This site on a DNA-binding response regulator from Pseudomonadota posed a mixed chemical problem. A cluster of acidic side chains and a lysine lay beside exposed leucines and prolines, so a binder had to cover nonpolar surface without burying unpaired charges.

Target sequence: MHVLIVEDDPLLAGGLSETLRRAGYVADAVPSAEQADTALKVSQIDLVILDVGLPGADGFTWLKKLRSNGGQQSVLVLTARNDVSDRVHGLTLGADDYLPKPYATEELLARVYALARRGRALKSRVIEHGPLTIDLDRKRAMLSGKPLDLPQREHAILEYLFSNVEAIVGKDKIAGAVASWHEEISANAIEVHISRLRSKLEPSGIKIRTIRGLGYLVEAWKDA

Starting minibinder, 64 residues: MKLSERQKEIIEEFLRYVNRAKRRGWALGEYNQMSDEELYEYYSKLSEEELERRFKKFIRDFFA

This is the structural model for those sequences.
């Protein structure tokens, strides 16, 4: 889950990014509507947190443009205190939810969580793959009924691979899905993370296949 | 470059509102981690125009 924050105050943007990262999201911030457009072209963004009080192009204009161009990202609009017209206007233009300032961190996270749940095609927030279960909400994996403790990066790669069963995924796609922009992950680093995941999953019969020249594949779980 | 009297006035007033917001426990991002001295130093680097714009936005967003 990659969240884009559109906020021109860097002290607010930095705090939002850290809050979301601590909650297990990949988060990046841009200070303007123009940079948000660029970000959507070069990254797979699932959720946008949009401050409508941006300098320059107003955030509602940007939202209208996003939707008229077929953008389907979930959008949480941050509104000024007591701005009822912004809330009505945002919903009319295709916002999925709004959050008036001031807000508590817990309220922000609850709304992000609700939108993340709605944006998925699957009904269940749990991935099951033989002895592996991944709770997407708690960011927790279980292997054969026991906790599978993973560093944050390995857990993010696990989620991505097992959300894309039966599809070959390249290293560049994996890197783009699990790293924020200020983090650069080399192809070699992806290989190391995959190797570590393999060693942790192998005793349970779960396989991550390398498809030479193309990437990695997790096949659907099959009976013994 | 030294601060104008206007810039000093804006920064001091801005800090009063930031501290009011901190006492309310609102999600203020990095503002929550910064001391008055650190914030003063940060705002001292902004032009008067940018400082005014940010102050007005902060008031609108949190105190309007």
């Amino acid at each position: 889950m990659h969240v884009l924050i559109v906020e021109d105050d860097p002290l607010l943007a930095g705090g939002l990014s850290e809050t979301l990262r601590r909650a297990g999201y990949v988060a990046d911030a841009v200070p303007s509507a123009e940079q948000a457009d660029t970000a959507l072209k070069v990254s797979q963004i699932d959720l946008v947190i949009l401050d409508v009080g941006l300098p320059g192009a107003d955030g509602f204009t940007w939202l209208k443009k996003l939707r008229s161009n077929g953008g389907q990202q979930s959008v949480l609009v941050l509104t000024a205190r007591n701005d009822v017209s912004d809330r009505v206007h945002g919903l009319t233009l295709g916002a999925d939810d709004y959050l008036p300032k001031p807000y508590a961190t817990e309220e922000l996270l609850a709304r992000v969580y609700a939108l993340a749940r709605r944006g998925r095609a699957l009904k269940s927030r749990v991935i099951e793959h033989g002895p592996l279960t991944i709770d997407l909400d708690r960011k927790r994996a279980m292997l054969s009924g026991k906790p599978l403790d993973l560093p944050q990066r390995e857990h993010a790669i696990l989620e991505y691979l097992f959300s894309n069963v039966e599809a070959i995924v390249g290293k560049d796609k994996i890197a783009g899905a699990v790293a924020s922009w200020h983090e650069e992950i080399s192809a070699n680093a992806i290989e190391v993370h995959i190797s570590r995941l393999r060693s942790k999953l192998e005793p349970s019969g779960i396989k991550i296949r390398t498809i030479r020249g193309l990437g990695y594949l997790v096949e659907a779980w099959k009976d013994a | 470059m030294k601060l104008s009297e206007r810039q000093k006035e804006i920064i001091e007033e801005f800090l009063r509102y930031v501290n009011r917001a901190k006492r309310r426990g609102w999600a203020l991002g990095e503002y929550n981690q910064m001391s008055d001295e650190e914030l003063y130093e940060y705002y001292s680097k902004l032009s008067e125009e940018e400082l005014e714009r940010r102050f007005k936005k902060f008031i609108r967003d949190f105190f309007a």

All structures were predicted, and every outcome came from comparing computed interfaces, with nothing measured. Each candidate was made from the parent, the best design at that point, and judged against it.

## Candidate 1

With p.Arg60Asn/p.Phe62Val, predicted affinity decreased sharply. In the parent's third helix, Phe62 lay against target Leu12, Lys101 and Pro102, while Arg60 only grazed the surface. The candidate could not be placed reliably, so lost aromatic packing was only a plausible cause.

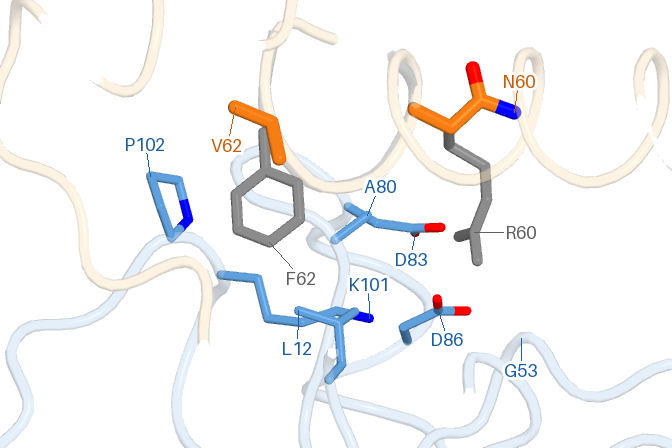
Replacements p.Arg60Asn/p.Phe62Val near target Leu12, Lys101 and Pro102, with old side chains gray, new ones orange and target residues blue. Dashes in these pictures mark polar contacts in a single prediction; the description keeps to bonds found in a majority of the models.

## Candidate 2

The pair p.Leu28Val/p.Asp61Trp made the modelled interaction weaker. Binder Leu28 had been marginal, but Asp61, in helix 3, had formed a salt bridge with target Lys101. Tryptophan could not supply that charge, although no dependable pose showed the consequences.

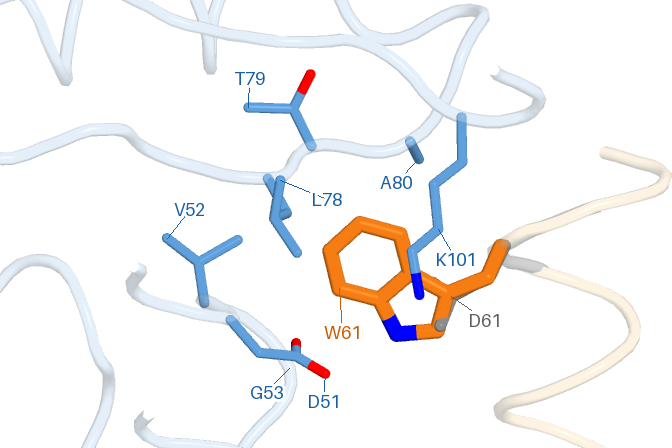
Replacement p.Asp61Trp among target Asp51, Ala80 and Lys101.

## Candidate 3

Combining p.Ala27Gly/p.Asp61Asn gave a design inferior by the score. Its placement was uncertain. The parent's loop residue Ala27 had shared a backbone hydrogen bond with target Tyr103. Glycine may have loosened that loop, while asparagine removed the charge facing target Lys101.

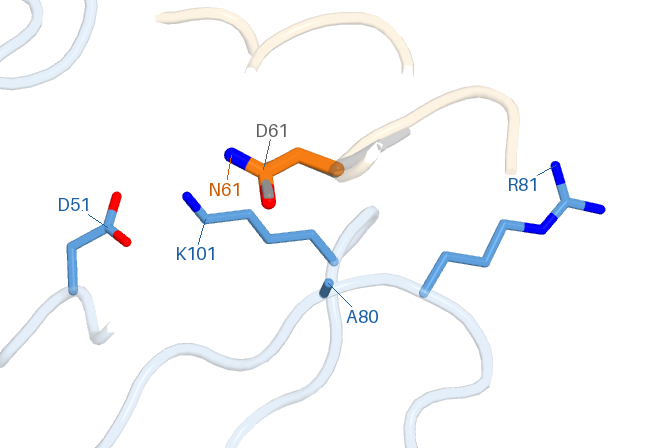
Replacement p.Asp61Asn beside target Asp51, Arg81 and Lys101.

## Candidate 4

With p.Trp26Tyr/p.Gln33Lys, predicted affinity increased, and this candidate became the parent. In the binder's loop, Tyr26 covered target Pro102 as tryptophan had. Lys33 formed a salt bridge with target Glu18 where glutamine had made no lasting contact, a plausible but unisolated source of the gain.

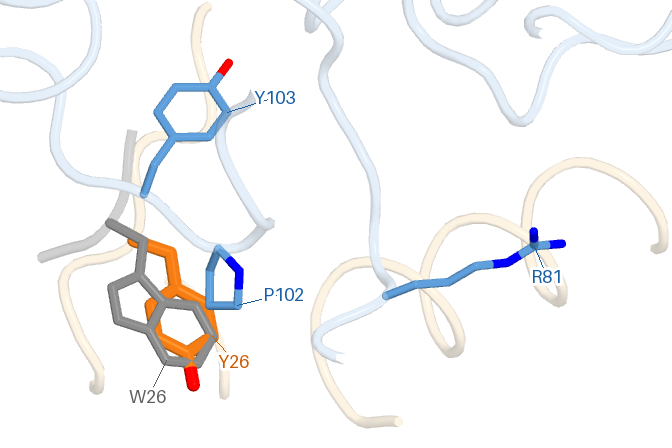
Replacement p.Trp26Tyr beside target Pro102 and Tyr103.

## Candidate 5

The replacements p.Arg53Lys/p.Asp61Ser were expected to hurt. In helix 3, Arg53 had paired with target Asp8 and rested on target Pro55; lysine kept the charge but held neither contact. Binder Ser61 lost the bridge to target Lys101. Either loss could have mattered.

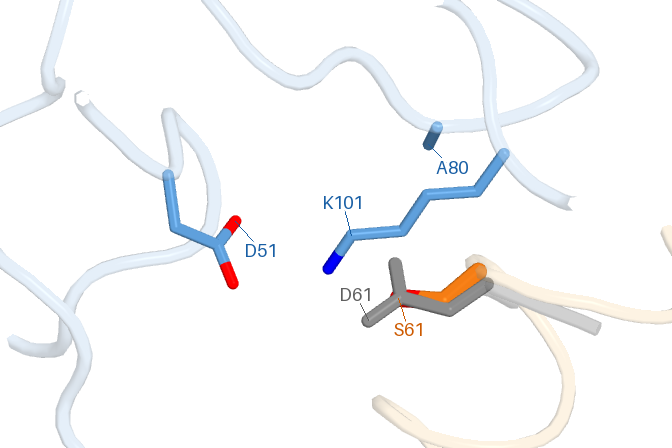
Replacement p.Asp61Ser near target Asp51, Ala80 and Lys101.

## Candidate 6

After p.Glu30Tyr/p.Arg53Tyr, the modelled interface improved, and both replacements were carried forward. Loop residue Tyr30 kept the backbone hydrogen bond to target Leu11, removed a negative charge near target Glu18, and added packing on target Gly15 and a hydrogen bond to target Gly14. Binder Tyr53 exchanged the salt bridge with target Asp8 for a hydrogen bond and packing. Either ring may have fitted the surface better.

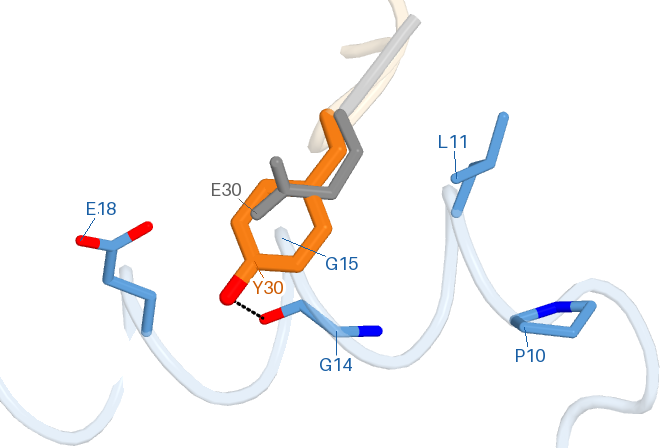
Replacement p.Glu30Tyr against target Leu11, Gly14, Gly15 and Glu18.

## Candidate 7

With p.Tyr31Trp/p.Lys33His, the modelled interaction got weaker. In the loop, Trp31 preserved the packing on target Asp9, Leu11 and Leu12 but lost tyrosine's hydrogen bond to that aspartate. Binder His33 gave up the bridge to target Glu18. Packing alone apparently did not make up for these polar contacts.

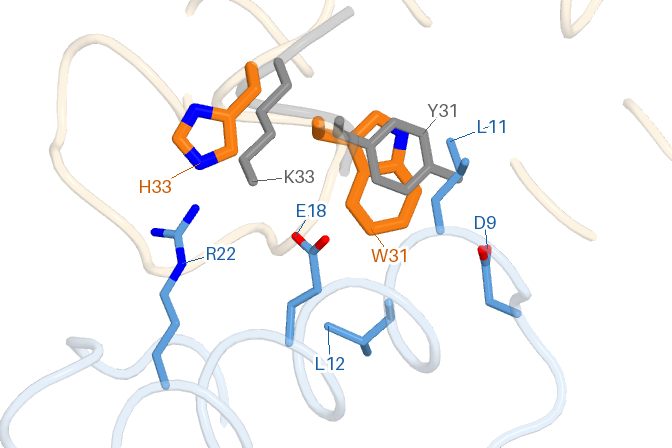
Replacements p.Tyr31Trp/p.Lys33His near target Asp9, Leu11 and Glu18.

## Candidate 8

The pair p.Leu39Trp/p.Asp61Tyr was far inferior by the score. Binder Tyr61 hydrogen-bonded to target Asp51 and Gly53 but forfeited the salt bridge with target Lys101, perhaps a poor trade. In helix 2, Trp39 lost leucine's faint contact with target Leu11.

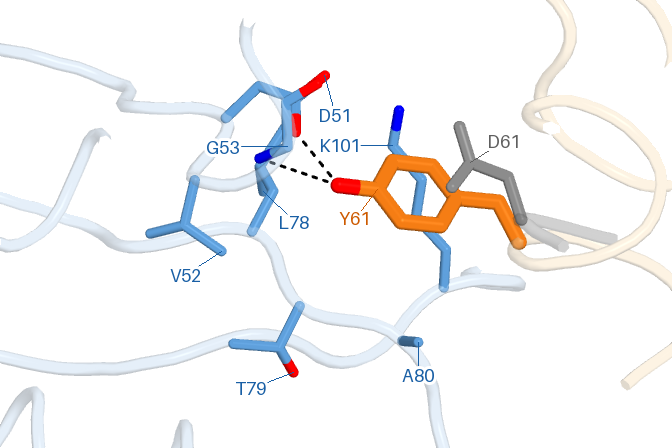
Replacement p.Asp61Tyr among target Asp51, Gly53, Ala80 and Lys101.

## Candidate 9

The pair p.Gln7Met/p.Asn32Gly was superior by the score and gave the next parent. Neither position, in helix 1 and the loop respectively, engaged the target steadily before or after. The contacts did not explain the gain.

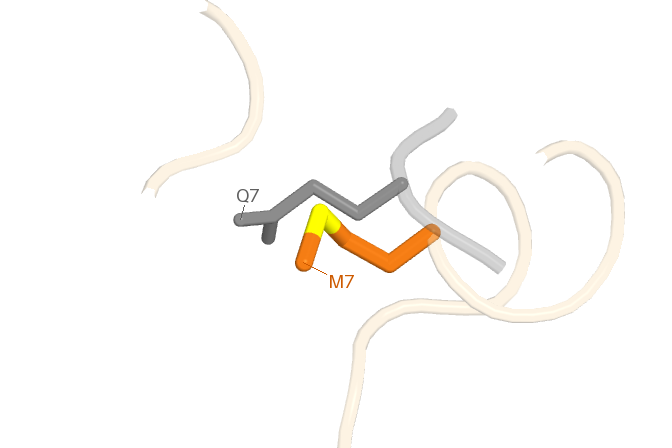
Replacement p.Gln7Met, with no target residue close enough to draw.

## Candidate 10

Introducing p.Leu28Ile/p.Ala64Gln left predicted affinity about the same, and the parent stayed. Loop residue Ile28 still brushed target Leu12, while the binder's terminal Gln64 lost alanine's glancing contact with target Arg81 and Asn82. Both positions seemed peripheral.

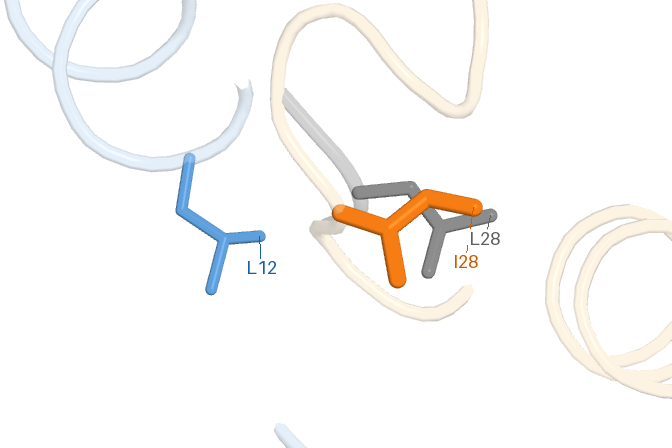
Replacement p.Leu28Ile beside target Leu12.

## Candidate 11

The replacements p.Met1Ser/p.Arg16Glu were essentially neutral by the score and were not kept. These positions, at the binder's amino terminus and in helix 1, had no persistent target contact in either design.

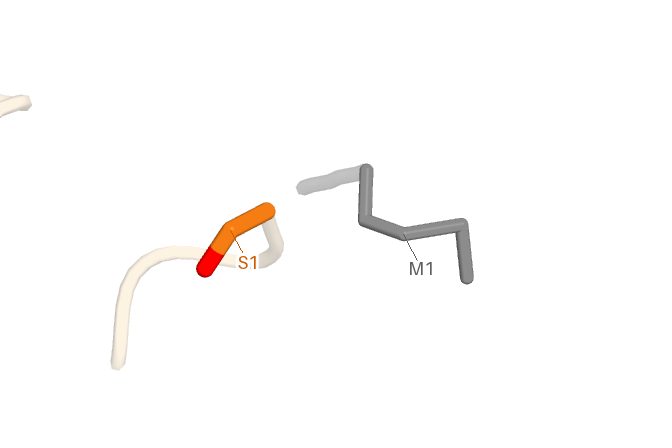
Replacement p.Met1Ser, with no target residue in drawing range.

## Candidate 12

After p.Tyr30Ile/p.Tyr31Val, the modelled interface deteriorated greatly. The parent's loop tyrosines had together covered target Asp9, Leu11, Leu12, Gly14 and Gly15. Shorter, branched side chains probably lacked that reach, and valine had no hydroxyl for target Asp9, but no reliable pose confirmed this.

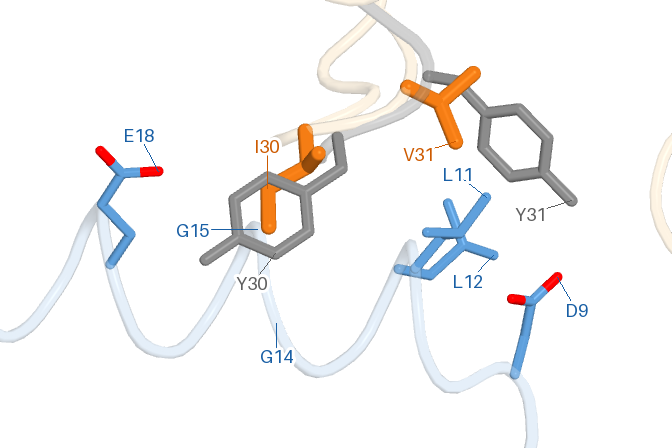
Replacements p.Tyr30Ile/p.Tyr31Val near target Asp9, Leu11 and Gly14.

## Candidate 13

Combining p.Lys57Glu/p.Phe62Leu decreased predicted affinity steeply. In helix 3, Lys57 had bridged target Glu7, Asp8 and Asp51, where glutamate would probably be repelled. Leucine also removed the ring lying against target Leu12 and Pro102. The pose was uncertain, and the two effects could not be separated.

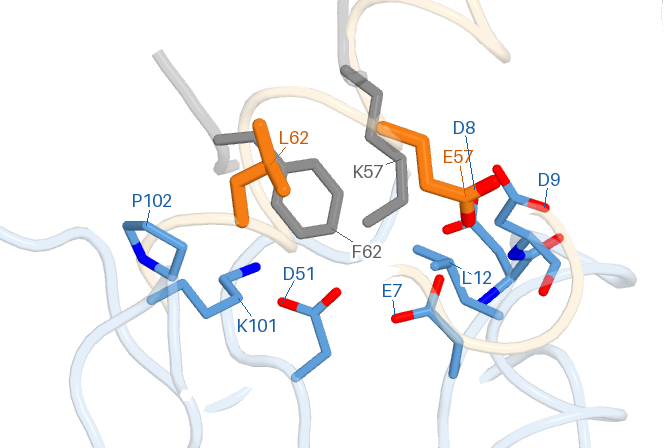
The p.Lys57Glu/p.Phe62Leu variant laid onto the parent's pose, near target Glu7, Asp8, Leu12, Asp51 and Pro102.

## Candidate 14

With p.Tyr26His/p.Leu28Phe, the modelled interaction got much weaker. Binder His26 still met target Pro102, and Phe28 now joined it there, whereas leucine had skimmed target Leu11 and Leu12. The larger side chain may have disturbed the loop, but the contacts left the size of the loss unexplained.

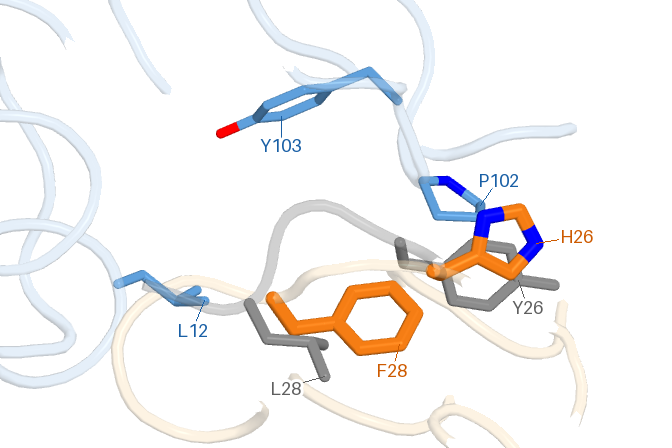
Replacements p.Tyr26His/p.Leu28Phe beside target Leu12, Pro102 and Tyr103.

## Candidate 15

The reversions p.Tyr26Trp/p.Tyr30Glu left predicted affinity roughly unchanged, so the parent was retained. Binder Trp26 still covered target Pro102, and Glu30 kept the backbone bond to target Leu11 despite sitting near the like-charged target Glu18. This suggested that binder Lys33 and Tyr53 had mattered more in the earlier gains, although opposing effects could have cancelled here.

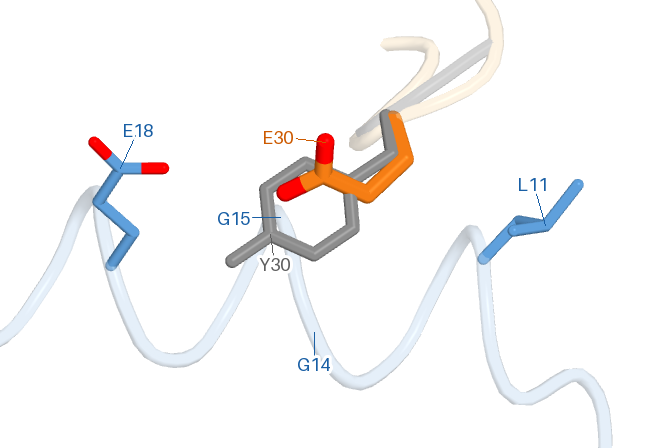
Replacement p.Tyr30Glu near target Leu11, Gly14, Gly15 and Glu18.

## Candidate 16

The replacements p.Lys33Thr/p.Asp61Pro were expected to hurt severely. The salt bridges to target Glu18 and Lys101 disappeared, and binder Pro61 rested on target Ala80 instead. Proline may also have distorted helix 3, where Arg54 lost its polar contacts with target Asp8.

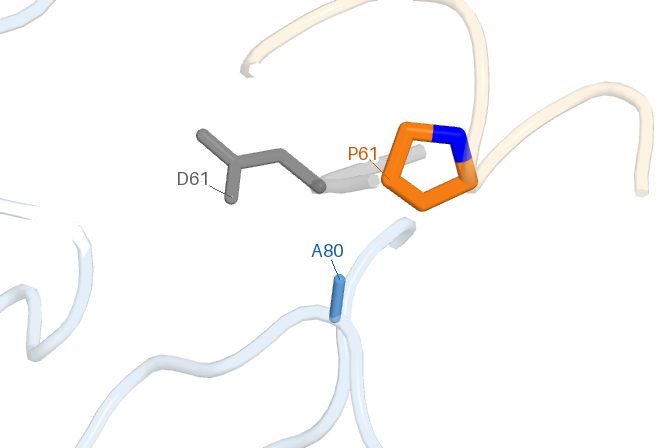
Replacement p.Asp61Pro beside target Ala80, with the old binder laid onto the new pose.

## Candidate 17

After p.Leu39Ile/p.Ala64Ser, the modelled interface was comparable, and neither replacement was adopted. Only fleeting contacts were lost, from helix 2 to target Leu11 and from the binder's end to target Arg81 and Asn82.

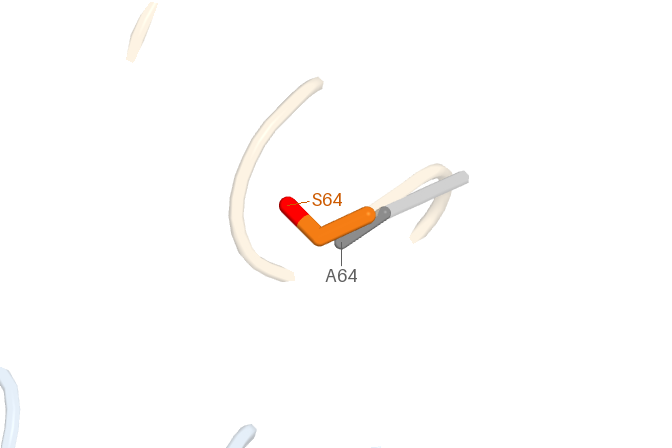
Replacement p.Ala64Ser, with no target residue near enough to show.

## Candidate 18

The pair p.Met34Arg/p.Tyr43His was about level with the parent by the score and was not kept. Loop residue Arg34 only grazed target Leu11, against which methionine had packed, while position 43 in helix 2 stayed marginal. Methionine's packing appeared dispensable here.

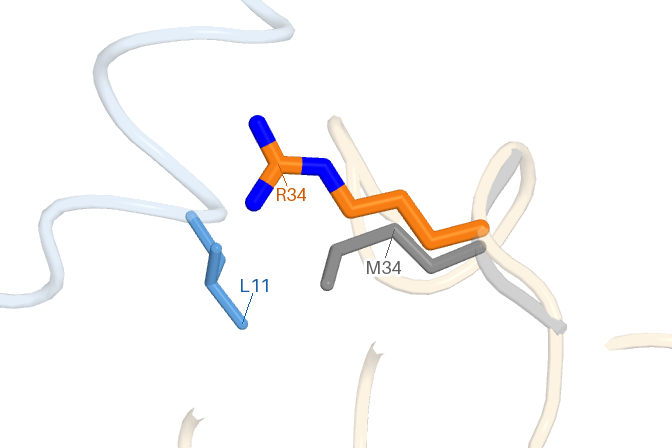
Replacement p.Met34Arg beside target Leu11.

## The resulting design

Candidate 9 was the best overall, far superior to the start by the score, with a confidently predicted interface. It carried p.Gln7Met/p.Trp26Tyr/p.Glu30Tyr/p.Asn32Gly/p.Gln33Lys/p.Arg53Tyr.

Final sequence: MKLSERMKEIIEEFLRYVNRAKRRGYALGYYGKMSDEELYEYYSKLSEEELEYRFKKFIRDFFA

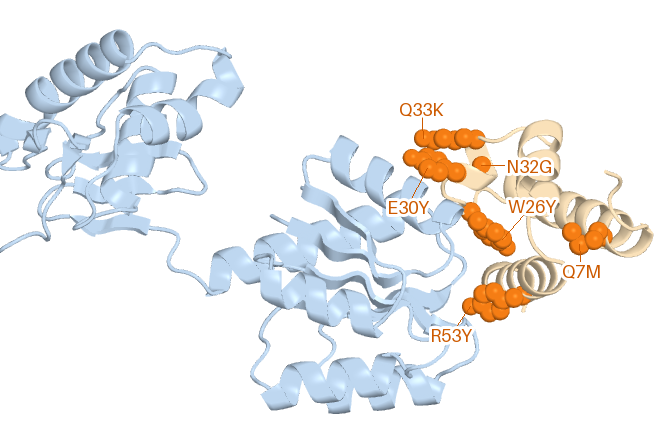
The whole final complex, with the target pale blue, the binder pale orange and side chains that differ from the start as orange spheres.

## What the target wanted

Along binder helix 3, the predictions favored complementary charges: Lys57 in the target's Glu7, Asp8 and Asp51 cluster, Arg54 at target Asp8, and Asp61 opposite target Lys101. Binder Tyr53 added a hydrogen bond to target Asp8, and Phe62 covered target Leu12 and Pro102.

In the binder's loop, they favored Tyr31 for hydrogen bonding to target Asp9 and covering the adjacent leucines, Lys33 facing target Glu18, and tyrosine or tryptophan at position 26 on target Pro102. Binder Ala27 and position 30, whether tyrosine or glutamate, supplied backbone bonds to target Tyr103 and Leu11, respectively.

Because replacements came in pairs, the warnings remained inferences. Every candidate that replaced binder Asp61 fared worse. The predictions also disfavored designs that reversed the charge at binder position 57, shrank Phe62, put a ring at position 28, or exchanged Tyr30 and Tyr31 for small branched side chains.